# Nanobody substitutions against a CENP-V/GFA domain protein, step by step

The target is a CENP-V/GFA domain-containing protein from Sphingomonadales, and the binder is a nanobody, a single antibody domain that reaches its target mainly through three loops, CDR1, CDR2 and CDR3. Proteins of this family typically bind zinc through cysteine residues. The structures here are models and the binding effects are computed too; both are plausible, but neither has been measured.

Target sequence: MNSALSATCHCGAVGITIPAAPDYLNDCNCSLCVTRGGLWGYFSPADVTISGETHGYIRADLKQAALSTHWCAHCGSTTHWTALDPAYDRMGVNMRLFDPAAYARVEIRPIDGRSWEG

Starting binder sequence: QVQLVESGGGLVQAGGSLRLSCGASGTSIRDDVMGWYRQASGKQRELVASIDFDGTTKYADSVKGRFTISRDNAKNTVYLQMNSLKPEDTAVYYCKALKVRHHRAESYWGQGTQVTVSS

Computed backbone of the complex, before any changes:
Amino acid sequence: MNSALSATCHCGAVGITIPAAPDYLNDCNCSLCVTRGGLWGYFSPADVTISGETHGYIRADLKQAALSTHWCAHCGSTTHWTALDPAYDRMGVNMRLFDPAAYARVEIRPIDGRSWEG
Amino acid sequence: QVQLVESGGGLVQAGGSLRLSCGASGTSIRDDVMGWYRQASGKQRELVASIDFDGTTKYADSVKGRFTISRDNAKNTVYLQMNSLKPEDTAVYYCKALKVRHHRAESYWGQGTQVTVSS
């Protein structure tokens, strides 16, 4: 039986609820993701509830960025990313916010995002 | 040269149906997020429906249950089946291909096809 999972940032100001553990986790090695420490579960934004204030960053080095990457406005914990184009029905949730047991059996897929930096 | 060409628009009575096609050339759409947008006279362009490369779809609330987006990667084509059409659906309909590489994107637009729904 799949149950909704919830987590907060370290300080508790930002909360995230997802409908179930994701099918896989994306571990991206691009210059931004390695510094933010995100381990990304992908979801439709319609299935995810986020509360609390976050700040976002859109990669300034790209001709056309696809995502905004977010963190808690108070404690700085990496929380999620959102798509800039509404047609891209995906968002990323930083699964490191959740109890490790909730994703212990989930496949981790490396993403070679560094090879796309030029 | 990448090119998207929409077809299948026209004049139709309220309650009727139309099927729009968007054929792509100069690129494969297999790995793209494909979308249909519309722009009514004097209004901003809005997303109507999208389909990503794994088949996940999204619809505007105003068309949910009436419109169906689909793709045929072998024909490099995306479709919009529009049923139970209303006068409010009158607009120019545009096809968009969005190529996403995690943080990086590229976008391509078609020139549009007119849909007019008479009461």

Residues are numbered sequentially along each chain as shown, not by an antibody numbering scheme.

## The starting design and how it sits

In the starting model, CDR3 does most of the work. Binder K96 forms a salt bridge with the target's D85, and L98 rests against that same aspartate. V100 lies on the target's Y88, R101 on W116, and H102 on C28 and L67. H103 covers R59 and L67, and its backbone is hydrogen-bonded to the backbone of A66. A105 pairs backbone to backbone with Q64 and fits closely against Q64 and A66. S107 holds Q64 twice, once through its backbone and once through its side chain.

The other loops and the framework cover the neighboring stretch of target, residues 85 to 90. V33 in CDR1 sits on A87 and Y88. In CDR2, the S50 side chain hydrogen-bonds to the backbone of A87, K58 does the same with P86 and lies against D89, F53 covers R90, and D52 and D54 form salt bridges with R90. From the framework, Y37 hydrogen-bonds to D85, and L47 rests on P86 and A87.

Each step below makes one or more substitutions in the running best, which at first is this starting design.

## Step 1: A105H

A105 is a CDR3 residue whose backbone pairs with the target's Q64 and whose small methyl side chain nestles against Q64 and A66. The substitution put a histidine ring there.

The variant is predicted to bind much more weakly than the running best, so the starting design was kept. The model gave no reliable placement for H105. A likely reason is size: a ring needs room that a methyl group does not, and A105 already lies close to the target.

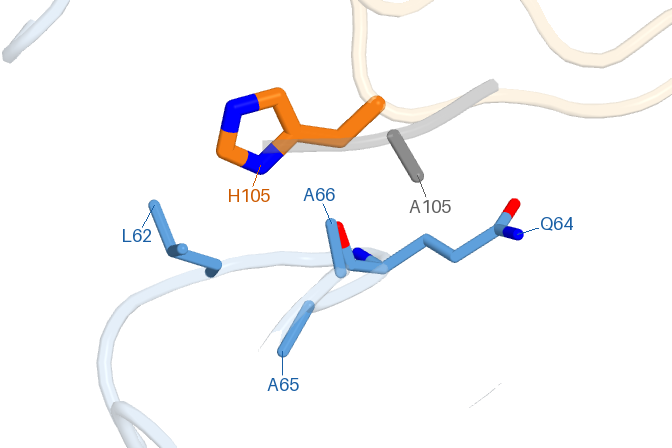
A105H laid onto the earlier design's pose, with the old side chain gray, the new one orange and target residues L62, Q64, A65 and A66 blue. In every panel, a dashed line is a polar contact in that particular model; some don't hold up in repeat predictions, and the text doesn't count them.

## Step 2: S50T/H102R

S50, in CDR2, hydrogen-bonds through its side chain to the backbone of the target's A87 and also touches that residue. H102, in CDR3, rests on C28 and L67. Threonine adds a methyl group at the first position; arginine brings a longer, positively charged side chain to the second.

Predicted binding was greatly reduced, and the starting design remained the running best. Neither new residue could be placed with confidence. Arginine's charge may suit a spot beside the target's leucine poorly, but the pair was tried together, so the blame cannot be divided.

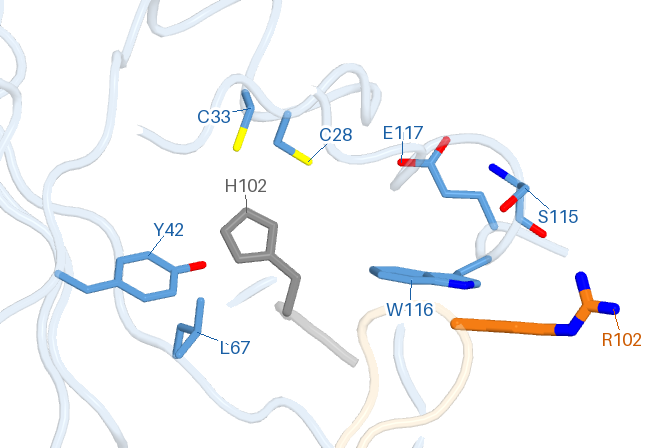
H102R laid onto the earlier design's pose, with target residues C28, C33, Y42, L67, S115, W116 and E117.

## Step 3: S50D/L98E

This step returned to S50, with its side-chain hydrogen bond to A87, and also changed L98, the CDR3 leucine that lies against the target's D85. Both substitutions introduced an acidic side chain.

The modelled interaction became far weaker, and the starting design was retained. The new contacts could not be modelled reliably. Charge offers a plausible explanation: E98 would bring a negative group toward D85, which is itself negative. The contribution of S50D remains unknown.

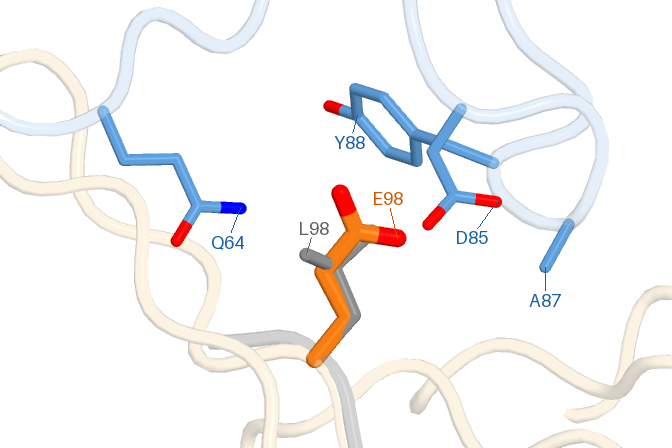
L98E laid onto the earlier design's pose, with target residues Q64, D85, A87 and Y88.

## Step 4: R104E

R104 sits near the tip of CDR3, where it only grazes the target's L62, Q64, A66 and W116. The substitution exchanged its long, positive side chain for a shorter, negative one.

The variant is predicted to bind more tightly, and it became the running best. In the new model E104 rests against L62, a firmer contact than the arginine had made. That may have helped, although a leucine is not an obvious partner for an acid, so the contacts explain the gain only in part.

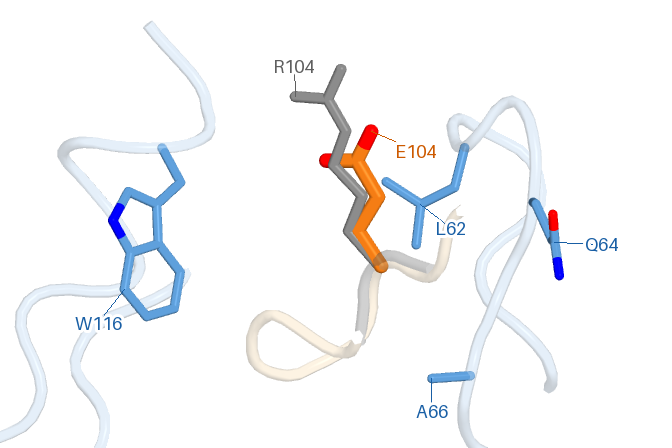
R104E, with target residues L62, Q64, A66 and W116.

## Step 5: T56Y

T56 lies toward the edge of the interface in CDR2, with only a glancing contact to the target's D89. Tyrosine is much larger and aromatic, so it could reach further.

Predicted binding was unchanged, and the R104E design stayed the running best. Y56 skimmed S44, D89 and R90 without settling on any of them, while the neighboring F53 picked up a contact with Y88. The extra size probably counted for little because the new contacts were so loose.

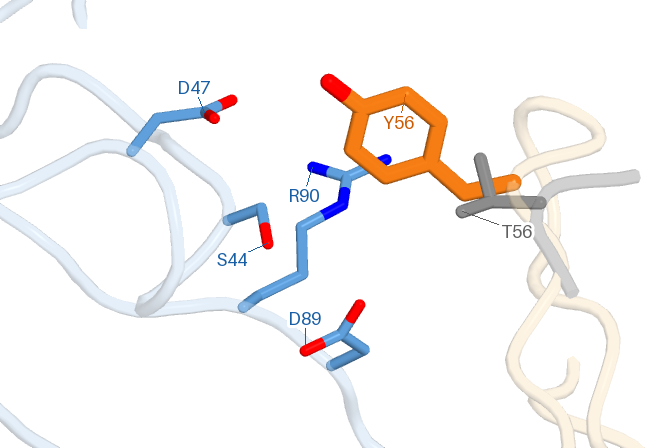
T56Y, with target residues S44, D47, D89 and R90.

## Step 6: V33I

V33, in CDR1, sits against the target's A87 and Y88. Isoleucine keeps the greasy, branched character of valine and adds one carbon.

The predicted effect was strongly negative, so the running best did not change. No dependable position emerged for I33. The larger side chain may have been hard to fit against A87 and Y88 in this design, but the model does not show enough to confirm it.

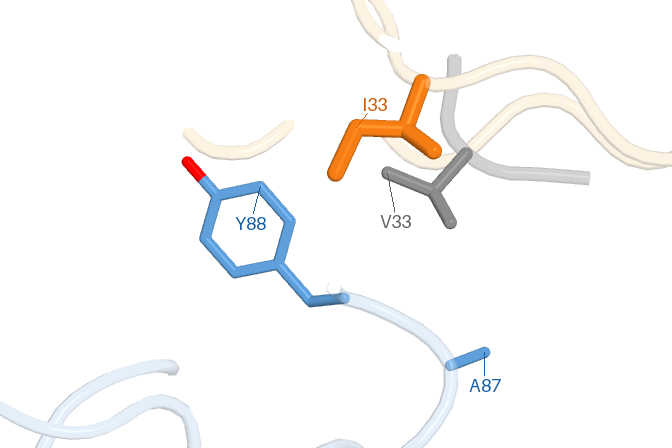
V33I, with target residues A87 and Y88.

## Step 7: T56N/V100L

T56 has its light contact with D89, and V100, in CDR3, rests on the ring of the target's Y88. Asparagine made the first position more polar; leucine made the second slightly larger while keeping it greasy.

The double variant is predicted to bind far worse than the running best, which was kept. The model did not settle on a trustworthy arrangement for either residue. Leucine's different shape may fit less well beside Y88, though nothing here separates its effect from that of T56N.

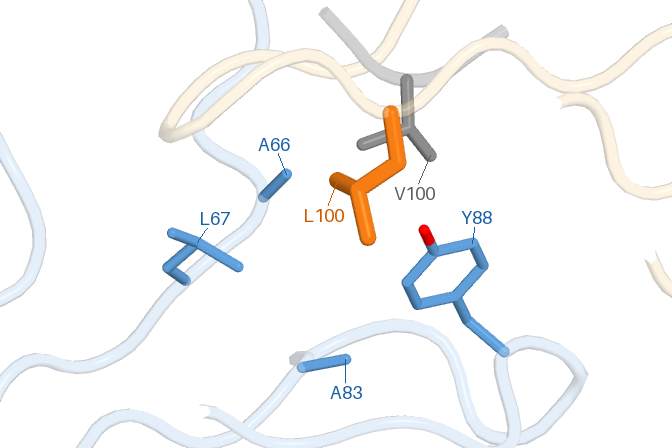
V100L, with target residues A66, L67, A83 and Y88.

## Step 8: R101H

R101 is a CDR3 residue that lies against the target's W116. Histidine is shorter and carries an aromatic ring, which could also rest on a tryptophan.

Predicted binding fell sharply, and the R104E design remained the running best. Yet H101 was modelled against W116, just as the arginine had been. The listed contacts therefore do not explain the drop.

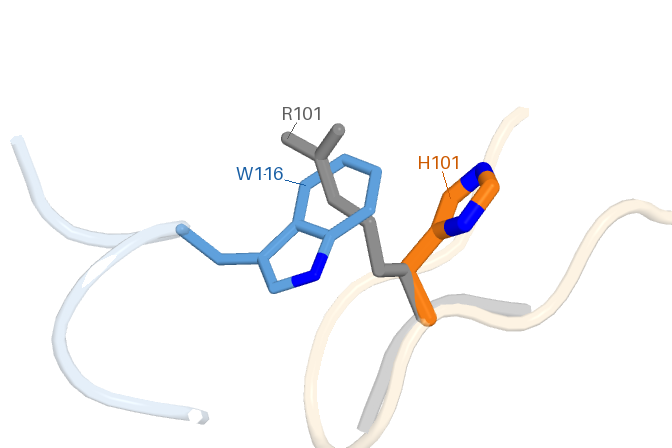
R101H, with target residue W116.

## Step 9: T56V/R101Q/H103A

Three positions changed at once. T56 grazes D89, and R101 lies on W116. H103, in CDR3, covers the target's C33, R59 and L67 and pairs backbone to backbone with A66. Valine, glutamine and alanine took their places.

The modelled interaction weakened greatly, leaving the running best as it was. None of the three new residues had a reliable placement. Cutting H103 back to alanine removes most of a side chain that covered three target residues, which is a reasonable suspect, but the other two substitutions could also have contributed.

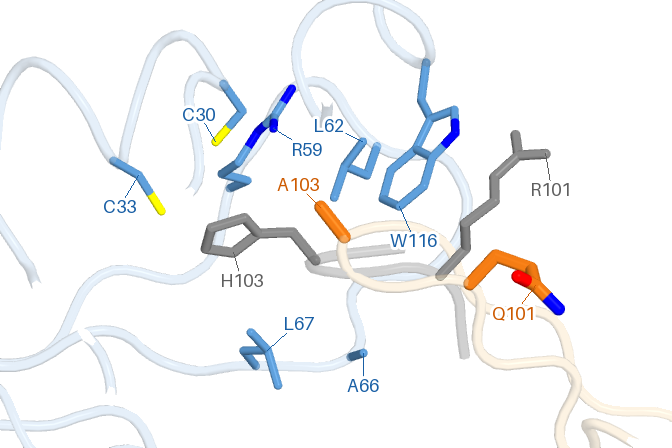
H103A and R101Q laid onto the earlier design's pose, with target residues C30, C33, R59, L62, A66, L67 and W116.

## Step 10: V33L/S107R

V33 makes its CDR1 contact with A87 and Y88. S107, near the end of CDR3, hydrogen-bonds to the target's Q64 through both its backbone and its side chain. Leucine replaced the valine, and arginine replaced the serine.

The pair is predicted to bind much more weakly, and it was not carried forward. Again, the new contacts could not be assigned with confidence. Arginine is far bulkier than serine and may not fit so close to Q64, but V33L could be equally responsible.

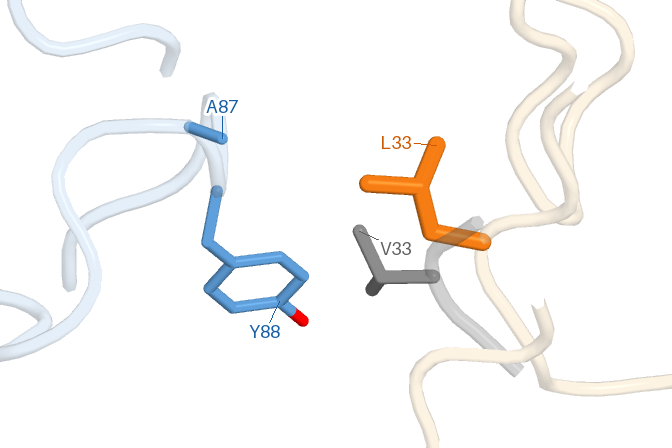
V33L, with target residues A87 and Y88.

## Step 11: S50K/A105L/S107I

Here the substitutions fell on three residues in close contact with the target: S50, hydrogen-bonded to the backbone of A87; A105, fitted against Q64 and A66; and S107, with its double hold on Q64. They became lysine, leucine and isoleucine, all larger.

The predicted effect was large and negative, so the R104E design was kept. No reliable picture of the new side chains resulted. One likely cost is clear from the chemistry, since the side chain of isoleucine cannot replace serine's hydrogen bond to Q64. How much each substitution mattered is not known.

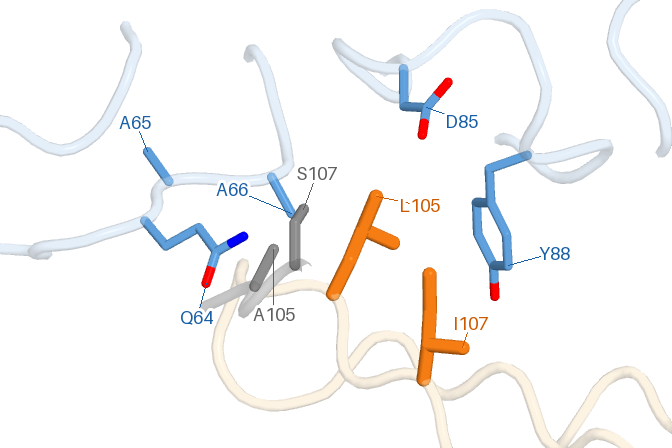
A105L and S107I, with target residues Q64, A65, A66, D85 and Y88.

## Step 12: D32Y/R101H/E104R

D32, in CDR1, had no lasting contact with the target. R101 lay on W116, and E104 rested against L62. The substitutions brought tyrosine to position 32, histidine to 101, and the original arginine back to 104.

This combination is predicted to bind better, and it became the running best. Y32 still made no lasting contact, H101 stayed on W116, and R104 returned to grazing L62, Q64, A66 and W116. V100 gained a contact with A66, but V33 let go of Y88, S50 lost its hydrogen bond to A87, and D52 lost its salt bridge with R90. On contacts alone the improvement is unexplained. R101H had looked poor by itself, so its effect seems to depend on its surroundings.

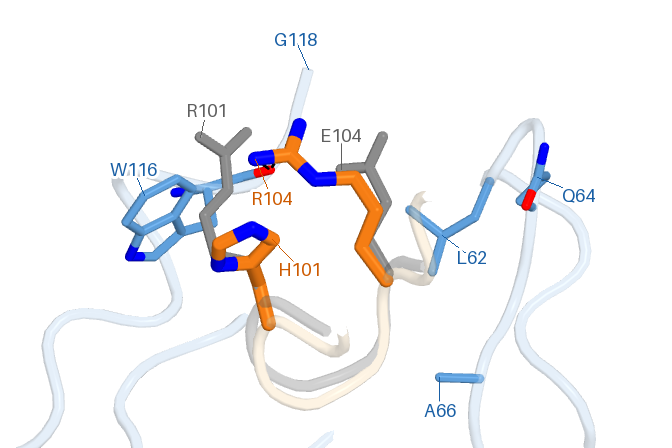
E104R and R101H, with target residues L62, Q64, A66, W116 and G118.

## Step 13: S50D/K58A/L98M

In the new running best, S50 touched A87 without the earlier hydrogen bond. K58, in CDR2, hydrogen-bonded through its side chain to the backbone of P86 and formed a salt bridge with D89. L98 lay against D85. Aspartate, alanine and methionine replaced them.

Binding was predicted to be much worse, and the running best stood. None of the replacements could be positioned reliably. Alanine can supply neither the charge for D89 nor the hydrogen bond to P86, so K58A is a plausible contributor, though not an isolated one.

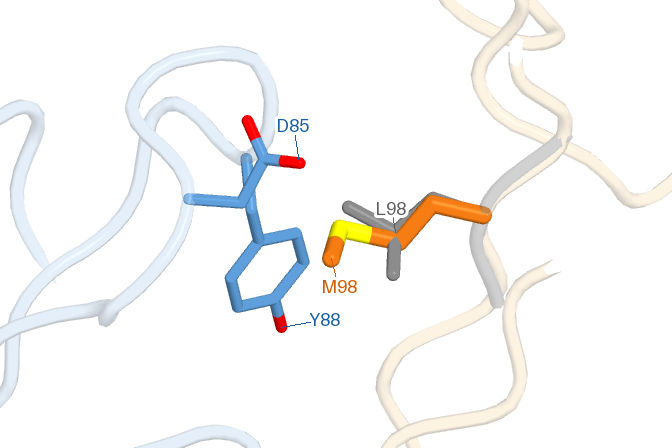
L98M laid onto the earlier design's pose, with target residues D85 and Y88.

## Step 14: S50T/A105L

S50 still rested on A87, and A105 still paired with Q64 through its backbone while fitting against Q64 and A66. Both substitutions, threonine and leucine, added greasy bulk.

The design is expected to bind far more weakly than the running best, which was retained. The model left both new residues without a firm position. Leucine may be too large for the close fit at 105, but S50T came with it and cannot be cleared.

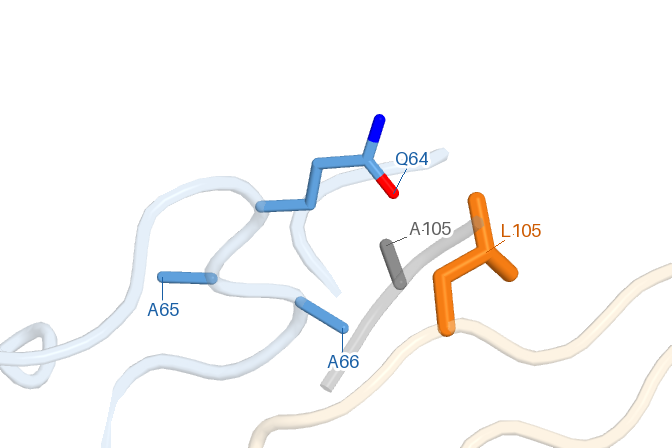
A105L, with target residues Q64, A65 and A66.

## Step 15: V33I/F53E

V33 now touched only A87, and F53, in CDR2, had no lasting contact with the target. Isoleucine took the first position and glutamate the second.

The modelled interaction grew stronger, and this design became the running best. I33 lay against both A87 and Y88, while E53, like the phenylalanine before it, made no lasting contact. H102 also reached W116. The larger greasy surface of isoleucine may have helped, but F53E was not tested apart from it, and V33I alone had been unfavorable in an earlier design.

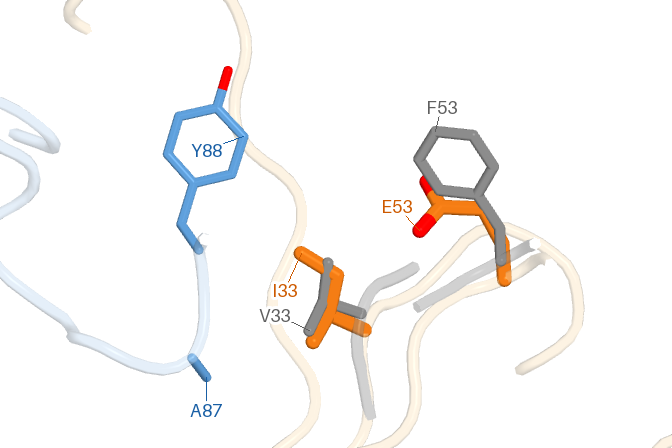
V33I and F53E, with target residues A87 and Y88.

## Step 16: R104L

R104 was once more the arginine that grazes L62, Q64, A66 and W116. Leucine is uncharged, greasy and shorter.

The computed effect was neutral, so the running best was kept. L104 skimmed the same four target residues. With contacts this light on both sides of the exchange, losing the charge seems to have mattered little.

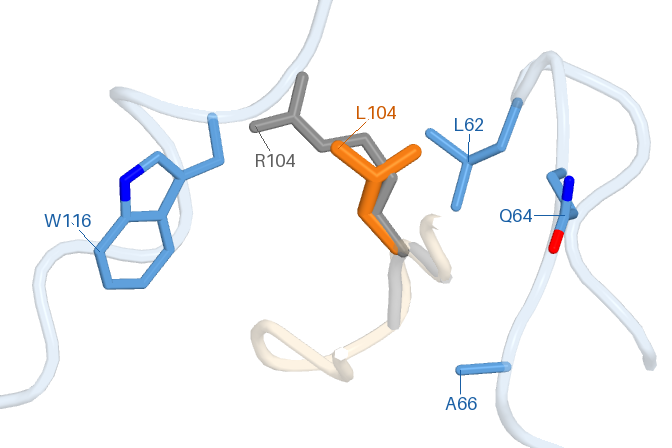
R104L, with target residues L62, Q64, A66 and W116.

## Step 17: A105Y

A105 kept its backbone pairing with Q64 and its snug fit against Q64 and A66. Tyrosine brought a large aromatic ring with a hydroxyl group.

Predicted binding was severely reduced, and the running best did not change. This time the new residue was placed. Y105 kept the backbone pairing, added side-chain hydrogen bonds to the backbone of A66, L84 and D85, and lay against A66 and D85. H103 gained C30. However, Y37 no longer rested on D85, nor V100 on A66. The bulky ring may have disturbed these neighbors, at a cost its own new bonds did not repay.

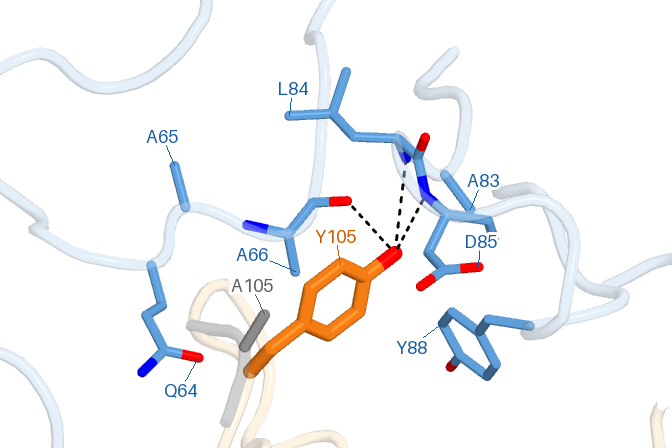
A105Y, with target residues Q64, A65, A66, A83, L84, D85 and Y88.

## Step 18: L98Y

L98 lay against the target's D85, as it had from the beginning. Tyrosine is larger, aromatic and partly polar.

The variant is predicted to bind more weakly, by a clear but not drastic margin, and was not carried forward. Y98 still rested on D85, so the contacts do not account for the loss.

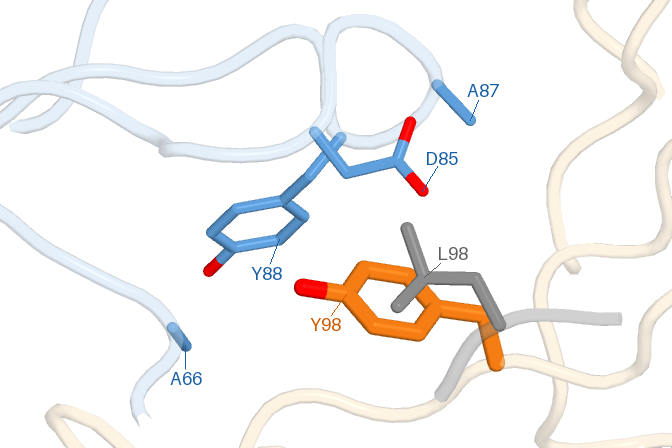
L98Y, with target residues A66, D85, A87 and Y88.

## Step 19: R104Y

The last substitution again replaced R104 and its light contacts with L62, Q64, A66 and W116, this time with tyrosine.

Predicted binding was about the same, and the running best stayed in place. Y104 settled against Q64 and W116, but H102 lost its contact with W116. The gain and the loss may simply have offset each other.

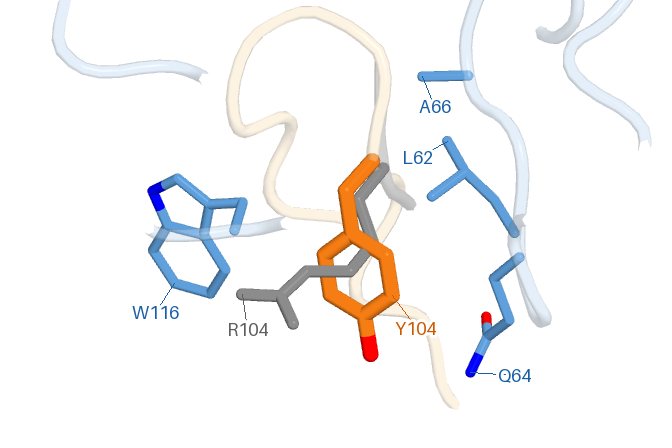
R104Y, with target residues L62, Q64, A66 and W116.

## The final design

The best design overall is the one from step 15. It differs from the start by D32Y, V33I, F53E and R101H, and it is predicted to bind far more tightly.

Final binder sequence: QVQLVESGGGLVQAGGSLRLSCGASGTSIRDYIMGWYRQASGKQRELVASIDEDGTTKYADSVKGRFTISRDNAKNTVYLQMNSLKPEDTAVYYCKALKVHHHRAESYWGQGTQVTVSS

The modelled interface is well defined. I33 covers A87 and Y88, L47 covers P86 and A87, and V100 lies on A66 and Y88. K96 and K58 form salt bridges with D85 and D89. H102 touches C28 and W116, while H103, A105 and S107 hold the stretch from Q64 to L67. The starting design's contacts with R90 are gone.

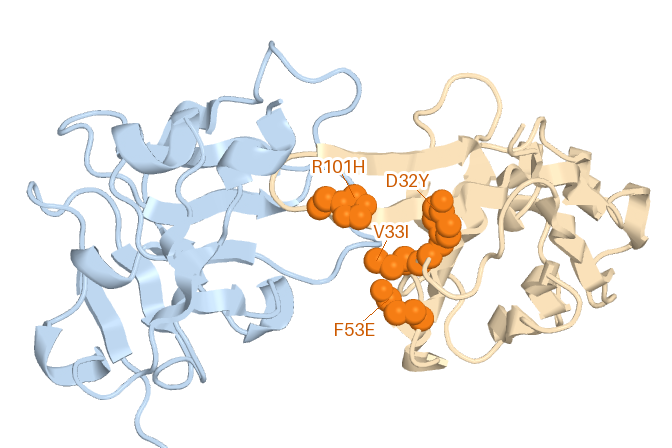
The whole final complex, with the target pale blue, the binder pale orange and the side chains that differ from the start as orange spheres.

## What this target wants from a binder

The predictions favor a CDR3 that lies close along target residues 64 to 67. Position 105 calls for a very small side chain: histidine and tyrosine were each strongly unfavorable alone, and leucine appeared only in combinations that fared badly. At 107, serine can hold Q64 with both backbone and side chain; arginine and isoleucine did poorly, but always in company. H103 is best kept for its broad contact, although alanine there was never tested by itself.

Around D85 and D89, the target offers negative charge. K96 and K58 answer it with positive charge and are sensible to keep, though K96 was never varied and K58A was tried only in a group. Position 98 favors leucine. Tyrosine alone was worse, while glutamate and methionine appeared only in unfavorable combinations. An acid facing D85 is best avoided.

Near A87 and Y88, a compact greasy residue suits position 33, but the choice between valine and isoleucine depended on the rest of the design. Serine at 50 is the safe choice, since every combination that replaced it was predicted to be much worse, though none isolated it.

Position 104 is forgiving. Leucine and tyrosine matched arginine in the later design, and glutamate helped in the earliest one. Position 56 accepted tyrosine without gain. Finally, D32Y and F53E belonged to improved combinations without touching the target, and R101H was harmful alone yet present in the best design. Such residues are better judged in the full design than by their contacts alone.